User: A tryptophan sits on a loop of my target, an MmcQ family protein, beside a pair of lysines and within a site rich in aromatic rings. What does a nanobody need to bind there?

Target: MLTKKELIDYIDETYNLSPEYIFKKFPDYCVFRHQKSKKWFGVLMSVPEEKIYDDASDHRIIDILDLKVDPELGGILRGKEGYFPAYHMNKEHWISVDLRKIEKLDELAGLIDGSFKSTQ

Starting nanobody: QGQLVESGGGLVQPGGSLRLSCADAGDLDSDFVMAWYRQAPGKERELVARISYYGTTKYADFVKGRFTISRDNAKSTLYLQMNSLKPEDTAMYYCARGHEFFGELFIDVWGQGTRVTVSA

This is the structural model for those sequences.
């Protein structure tokens, strides 16, 4: 299970970028964006599980990460456990990832880099 | 120096028309929502119109069908066709680009503005 802190630390170490908490209604939500262009390449959210999964029966808070992806790759990823159509971002060009379903950061590193490079 | 450059403002008689243009020196990709805002003297900056990459538009209530927002993604250019202009439309008009999240528009980049004056 990948934690929110591990993800934030990885992005900081890899890209020298800190999360920005720009959502007044959701103070725990943050964006990862390029310094110069201001394009977003990641959105990290803590949401009730029932907002994501129809069969969720409790009010457990889960951490999800939205990343920009090619539509073809997005289609492939949505067939994997823990990947689903983007929450509150464009569903054709973004994917959501349930961090609980990620065992190693290496599983996500390529996707984060793809999102980062495609938004430069 | 900003990435958004507005043009097309000027002095016009009531009932007249103007076409505002906004050139984006950056990349107008599928993630950006483009918008026109305006600010009259002594008033808050307010949304006039917004358009997604795919052409979905929304207008402020005061527009009442008089203005049309459009974008040319190949030319990285945003337009505002303003018809039936009224003295109340006198303002600085700003091009903006941002991201849509949770149905709200978060502006990342503002232009410098172009002045529109509607006077007999």
């Amino acid at each position: 299970m990948l934690t929110k802190k591990e993800l934030i630390d990885y992005i900081d170490e890899t890209y020298n970028l800190s999360p920005e908490y720009i959502f007044k209604k959701f103070p725990d939500y943050c964006v990862f964006r390029h310094q110069k262009s201001k394009k977003w390449f990641g959105v990290l959210m803590s949401v009730p599980e029932e907002k994501i999964y129809d069969d969720a029966s409790d009010h457990r808070i889960i951490d999800i990460l939205d990343l920009k992806v090619d539509p073809e790759l997005g289609g492939i990823l949505r067939g994997k456990e823990g990947y689903f159509p983007a929450y509150h971002m464009n569903k054709e060009h973004w994917i959501s990832v349930d961090l609980r379903k990620i065992e190693k950061l290496d599983e996500l590193a390529g996707l984060i880099d793809g999102s980062f490079k495609s938004t430069q | 120096q900003g990435q958004l450059v507005e043009s097309g403002g000027g002095l016009v008689q009531p009932g007249g028309s103007l076409r505002l243009s906004c050139a984006d020196a950056g990349d107008l990709d599928s993630d950006f929502v483009m918008a026109w805002y305006r600010q009259a003297p002594g008033k808050e900056r307010e949304l006039v119109a917004r358009i997604s990459y795919y052409g979905t538009t929304k207008y402020a209530d005061f527009v009442k069908g008089r203005f049309t927002i459009s974008r040319d993604n190949a030319k990285s250019t945003l337009y505002l066709q303003m018809n039936s202009l009224k003295p109340e439309d006198t303002a600085m008009y700003y091009c903006a680009r941002g991201h849509e999240f949770f149905g709200e528009l978060f502006i990342d980049v503002w232009g410098q503005g172009t002045r529109v004056t509607v006077s007999a």

Reply: Every structure and outcome here is predicted by a model, not measured in an experiment. Numbering runs sequentially along each chain, with no antibody scheme.

That tryptophan is the target's Trp40. The binder's CDR3 loop meets it with His99, Phe101, Phe106 and Asp108, while aspartates in CDR1 pair with the target's Lys39 and Lys68. Each round is compared with the reference, the best design so far, beginning with the starting nanobody.

User: What does Arg97→Tyr do?

Reply: Arg97, in CDR3, hydrogen-bonds to the backbone of target Ser37. The mutation is predicted to be harmless, and without a gain the reference stays. Tyrosine only grazes Ser37, and binder His99 loses its hydrogen bond to the backbone of target Trp40, so neither bond appears essential.

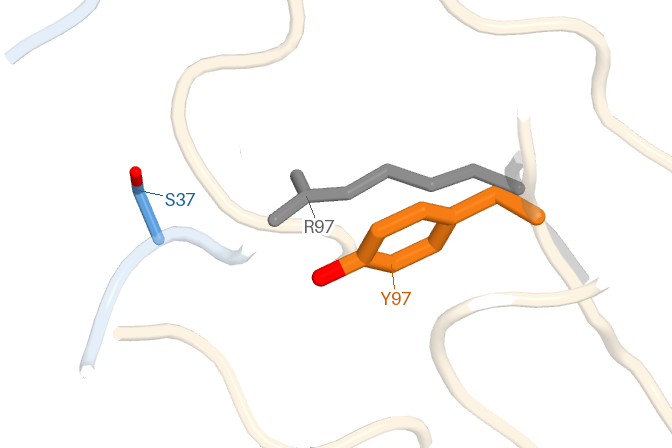
Arg97→Tyr beside target Ser37, with the old side chain gray, the new one orange and target residues blue. The close-ups each come from a single predicted structure, whose polar contacts are dashed; only those that persist from model to model count as bonds in the text.

User: And His99→Leu?

Reply: His99 lies against target Lys39 and Trp40, hydrogen-bonding to both the backbone and side chain of the tryptophan. Predicted binding is weaker with leucine. The binder cannot be placed reliably, so there are no new contacts to explain why.

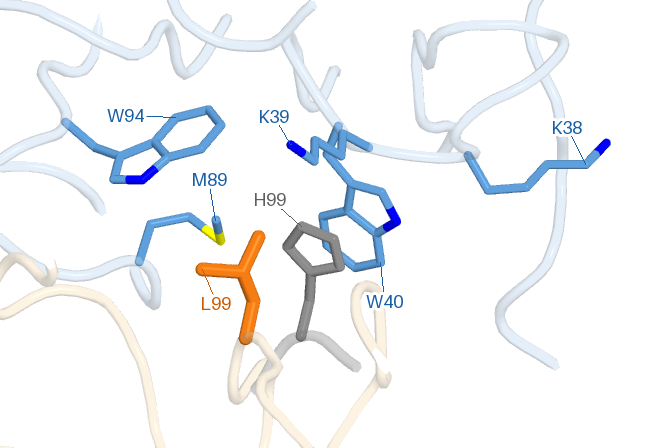
His99→Leu among target Lys39, Trp40 and Met89.

User: How about His99→Val?

Reply: This replaces the same histidine against target Lys39 and Trp40, and predicted binding is about unchanged. Valine rests on target Trp40 and Met89. Binder Phe102 gains contact with target Tyr87, while binder Asp108 loses its bonds to target Arg33 and Trp40. The new packing may offset the lost polar contacts. The reference keeps histidine.

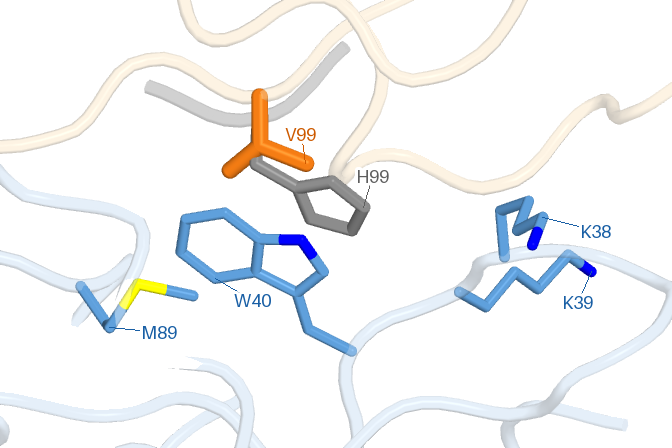
His99→Val with target Lys38, Lys39, Trp40 and Met89.

User: What happens with Asp31→Ile in CDR1?

Reply: Asp31 touches target Lys68 and Trp94, forming a salt bridge with the first and a hydrogen bond with the second. The mutation is computed to be neutral and is not kept. Isoleucine packs against target His93 and Trp94. Binder Tyr54 gains a hydrogen bond to target Glu92 and binder Phe102 reaches target Tyr87, but binder His99 loses its contact with target Lys39 and its hydrogen bonds to Trp40. Gains and losses seem to cancel.

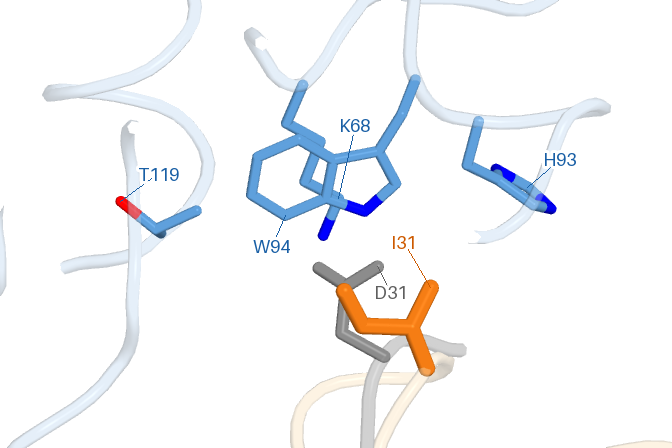
Asp31→Ile near target Lys68, His93 and Trp94.

User: And Asp27→Tyr?

Reply: Asp27, also in CDR1, forms a salt bridge with target Lys39. Tyrosine is expected neither to help nor to hurt, so the reference stands. The ring leans on target Ser37, and a backbone hydrogen bond appears between binder Phe102 and target His88. This salt bridge looks replaceable.

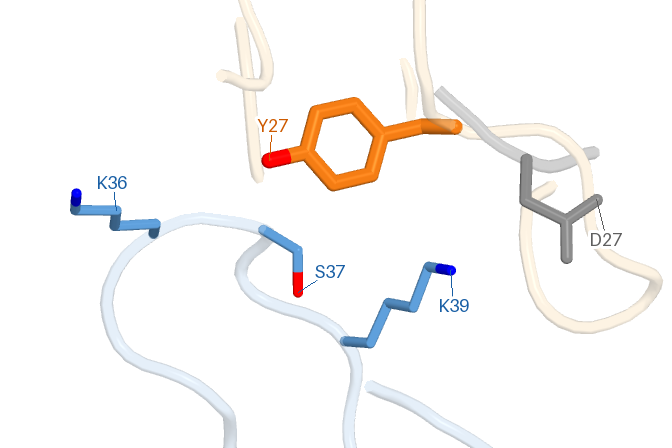
Asp27→Tyr beside target Lys36, Ser37 and Lys39.

User: What about Asp31→Trp?

Reply: This again removes the aspartate linked to target Lys68 and Trp94. It is predicted to be harmful, and no dependable bound arrangement emerges. Since isoleucine is tolerated here, the bulk of tryptophan is a likelier cause than the lost charge.

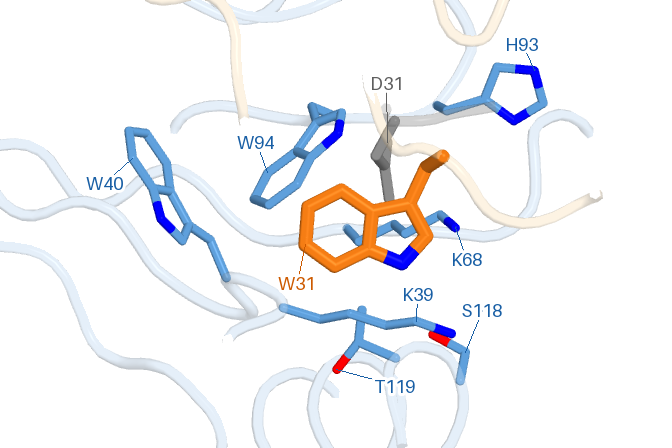
Asp31→Trp among target Lys39, Trp40, Lys68, His93 and Trp94.

User: How does Arg97→His fare?

Reply: It replaces the arginine that reaches the backbone of target Ser37. Predicted binding stays about level, and arginine remains in the reference. Histidine makes no lasting contact with the target, which suggests, as tyrosine does, that this position contributes little.

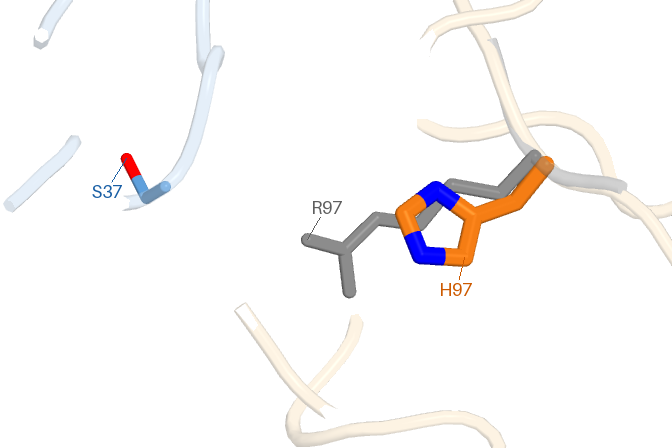
Arg97→His next to target Ser37.

User: And His99→Phe?

Reply: A nonpolar ring takes the place of the one that touches target Lys39 and hydrogen-bonds to Trp40. That is computed to be unfavorable, and the binding geometry is left uncertain. Valine's side chain cannot make those hydrogen bonds either, so perhaps the spot accepts a small nonpolar group but fits leucine and phenylalanine poorly.

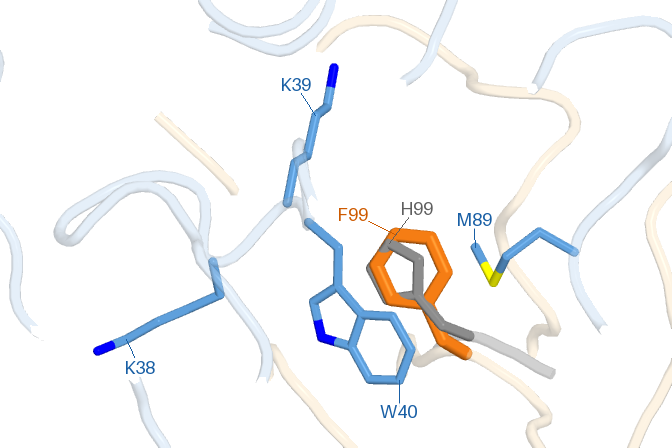
His99→Phe near target Lys39, Trp40 and Met89.

User: What does Asp108→Lys do?

Reply: Asp108, in CDR3, forms a salt bridge with target Arg33, lies against Lys38 and hydrogen-bonds to Trp40. Lysine is expected to hurt badly. No trustworthy complex is modelled, but a positive charge facing an arginine and a lysine would probably turn attraction into repulsion.

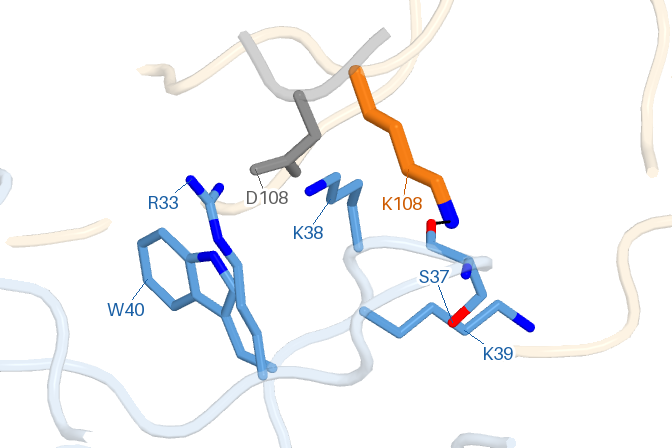
Asp108→Lys with target Arg33, Lys38 and Trp40.

User: What about Phe101→His?

Reply: Phe101, in CDR3, nestles among target Phe23, Tyr29, Trp40, Val43, Met45 and His88. With histidine, predicted binding is weaker. The binder's placement is unresolved, though a smaller, more polar ring plausibly suits this largely hydrophobic pocket less well.

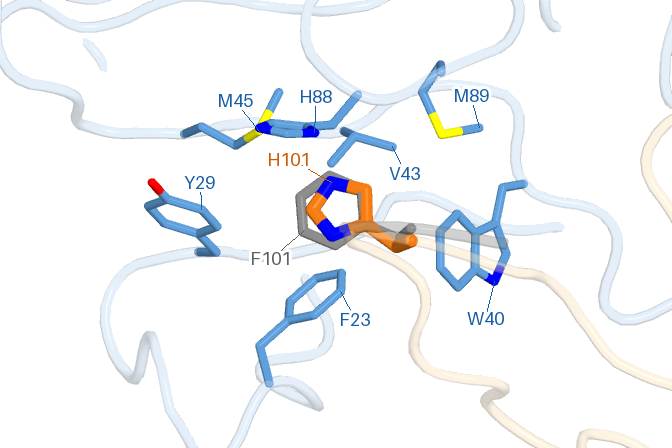
Phe101→His among target Phe23, Tyr29, Trp40, Val43, Met45 and His88.

User: And Asp31→Lys?

Reply: This reverses the charge of the residue bonded to target Lys68 and Trp94. It is predicted to be very harmful, with no reliable structure to inspect. Repulsion from Lys68 is a reasonable inference, since losing the acid to isoleucine is tolerable.

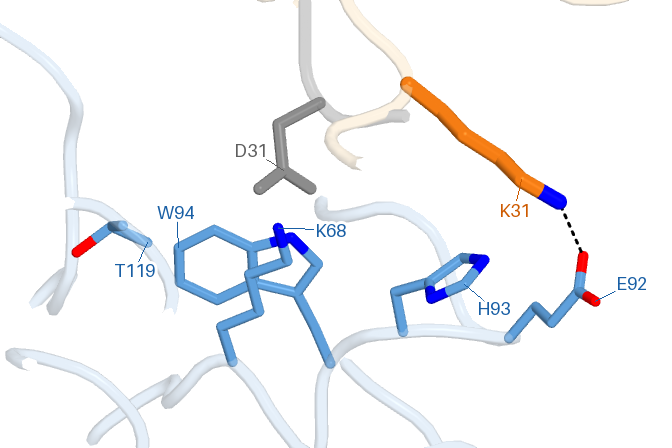
Asp31→Lys near target Lys68, His93 and Trp94.

User: What happens in CDR2 with Tyr54→Trp?

Reply: Tyr54 hydrogen-bonds to target His93. The mutation is predicted to be harmless but brings no gain, so the starting design is still the reference. Tryptophan lies against His93, and binder Asp29 gains packing with target Lys39. Surface contact apparently substitutes for the hydrogen bond.

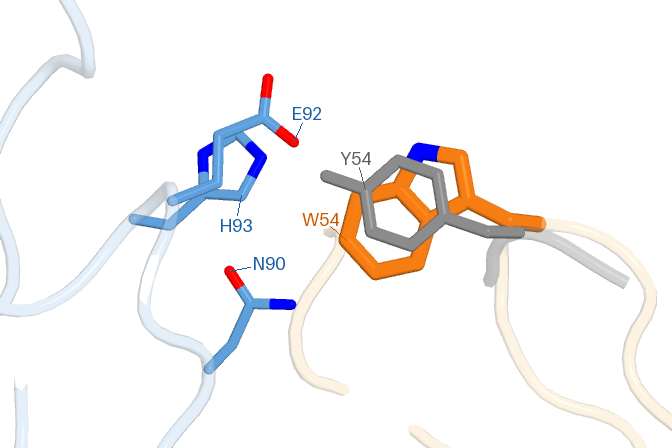
Tyr54→Trp beside target Asn90, Glu92 and His93.

User: How about Phe106→Tyr?

Reply: Phe106, in CDR3, rests on target Phe23 and Trp40. Tyrosine is predicted to be helpful, and this design becomes the reference. The ring keeps both partners, binder Phe102 gains contact with target Tyr87, and binder His99 loses its bond to the backbone of target Trp40. The added hydroxyl shows no hydrogen bond to the target, so the contacts do not clearly explain the gain.

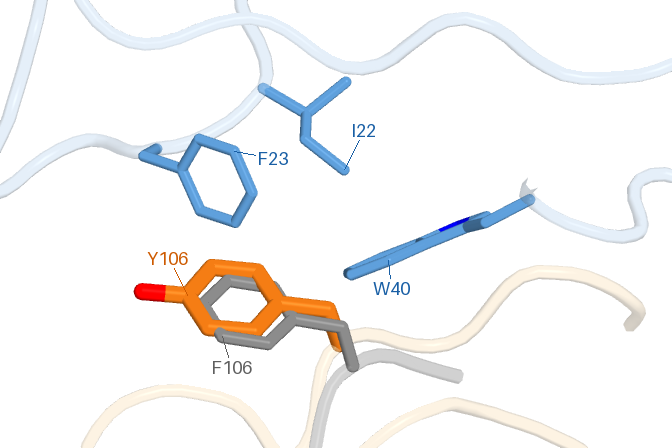
Phe106→Tyr with target Ile22, Phe23 and Trp40.

User: And Phe102→Met?

Reply: In the new reference, this CDR3 ring touches target Phe26, Tyr29, Tyr87 and His88. Methionine leaves predicted binding much the same and is not carried forward. It retains Phe26 and His88, while binder His99 regains its bond to the backbone of target Trp40. A flexible hydrophobic chain seems adequate here.

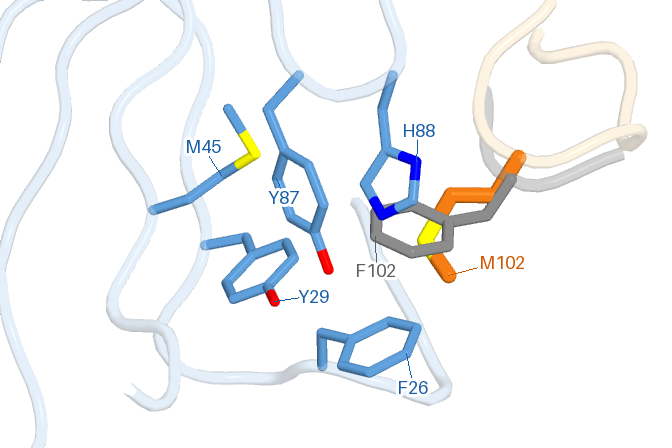
Phe102→Met among target Phe26, Tyr29, Tyr87 and His88.

User: What does Ser30→Glu do?

Reply: Ser30, in CDR1, only brushes target His93. Predicted binding is stronger with glutamate, which joins Tyr106 in the reference. It forms a salt bridge with target Lys68 and both packs against and hydrogen-bonds to His93. The longer, charged side chain probably engages partners that serine can hardly reach.

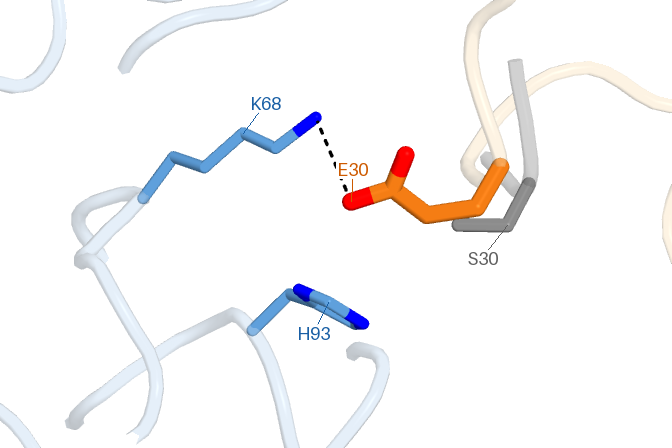
Ser30→Glu beside target Lys68 and His93.

User: What about Asp108→Glu?

Reply: This lengthens the acid that meets target Arg33, Lys38 and Trp40. It is expected to hurt, so aspartate stays. Glutamate keeps those partners, but binder Arg97 loses its bond to target Ser37, and binder Val109 comes away from target Lys38. The extra methylene may displace the neighboring parts of the loop.

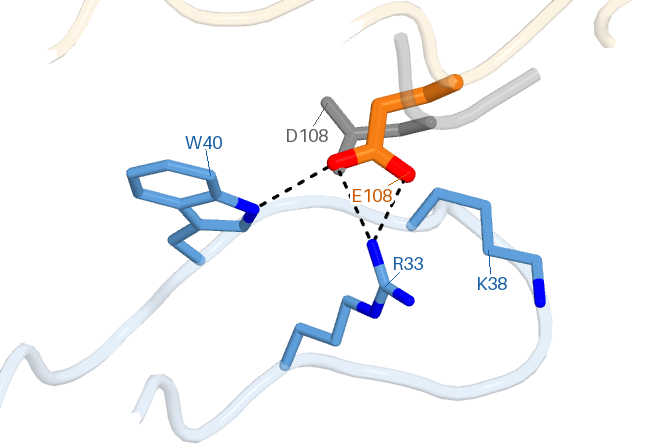
Asp108→Glu with target Arg33, Lys38 and Trp40.

User: And Phe32→Asp?

Reply: Phe32, in CDR1, lies against target Lys39. The mutation is computed to be highly favorable and enters the reference. Asp32 forms a salt bridge with Lys39, while binder Asp27 trades its own salt bridge with that lysine for a hydrogen bond through its backbone. An acid likely complements this positive patch better than a nonpolar ring does.

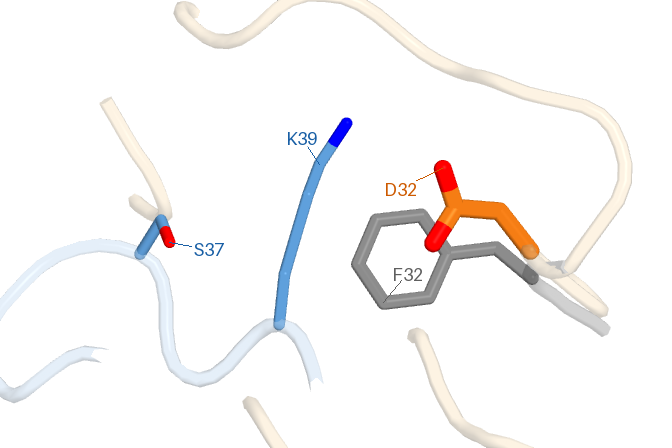
Phe32→Asp near target Ser37 and Lys39.

User: How does Phe101→His fare on this reference?

Reply: Here Phe101 contacts target Phe23, Tyr29, Trp40, Val43, Met45, His88 and Met89. Predicted binding is far weaker with histidine, so phenylalanine stays. Histidine keeps the aromatic partners but loses Val43, Met45 and Met89, while binder Tyr106 picks up target Ile22. The cost probably comes from leaving the aliphatic part of the pocket unfilled.

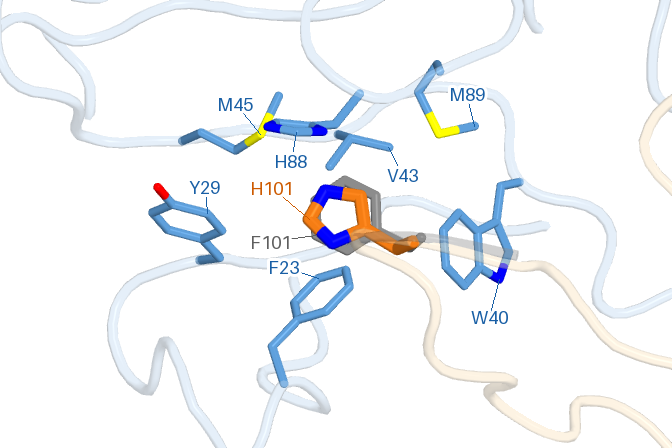
Phe101→His among target Phe23, Tyr29, Trp40, Val43, Met45, His88 and Met89.

User: Which design comes out best overall?

Reply: The one carrying Ser30→Glu/Phe32→Asp/Phe106→Tyr. Its predicted binding is far stronger than the starting nanobody's, and its interface is modelled with confidence.

Final nanobody: QGQLVESGGGLVQPGGSLRLSCADAGDLDEDDVMAWYRQAPGKERELVARISYYGTTKYADFVKGRFTISRDNAKSTLYLQMNSLKPEDTAMYYCARGHEFFGELYIDVWGQGTRVTVSA

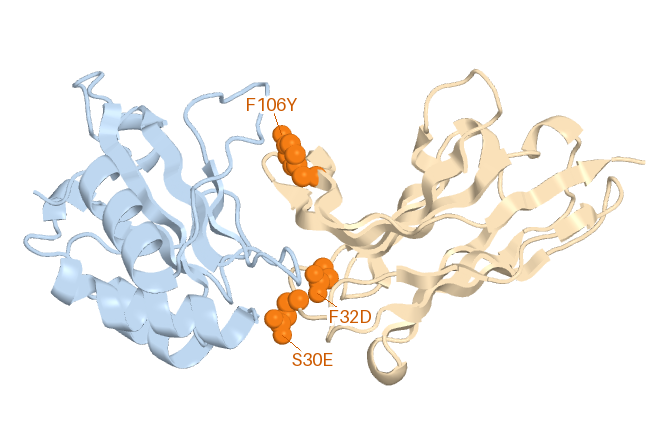
The whole final complex, with the target pale blue, the binder pale orange and the side chains from Ser30→Glu/Phe32→Asp/Phe106→Tyr as orange spheres.

User: So what does this target want from a binder?

Reply: The predictions favor a hydrophobic CDR3 anchor flanked by acids. Binder Phe101 fills the pocket beside target Trp40, and tyrosine is preferred to phenylalanine at binder position 106, against target Phe23 and Trp40. Binder position 102 accepts phenylalanine or methionine, and 99 accepts histidine or valine.

On the charged flanks, the predictions favor the short aspartate at binder position 108, facing target Arg33, and an acidic CDR1 run of Asp29, Glu30, Asp31 and Asp32 facing target Lys39 and Lys68. Binder positions 27, 54 and 97 tolerate the replacements tried, and 31 can take isoleucine.

The changes to avoid in the binder are, above all, lysine at 31 or 108 and histidine at 101. The predictions also disfavor tryptophan at 31, leucine or phenylalanine at 99, and the longer glutamate at 108.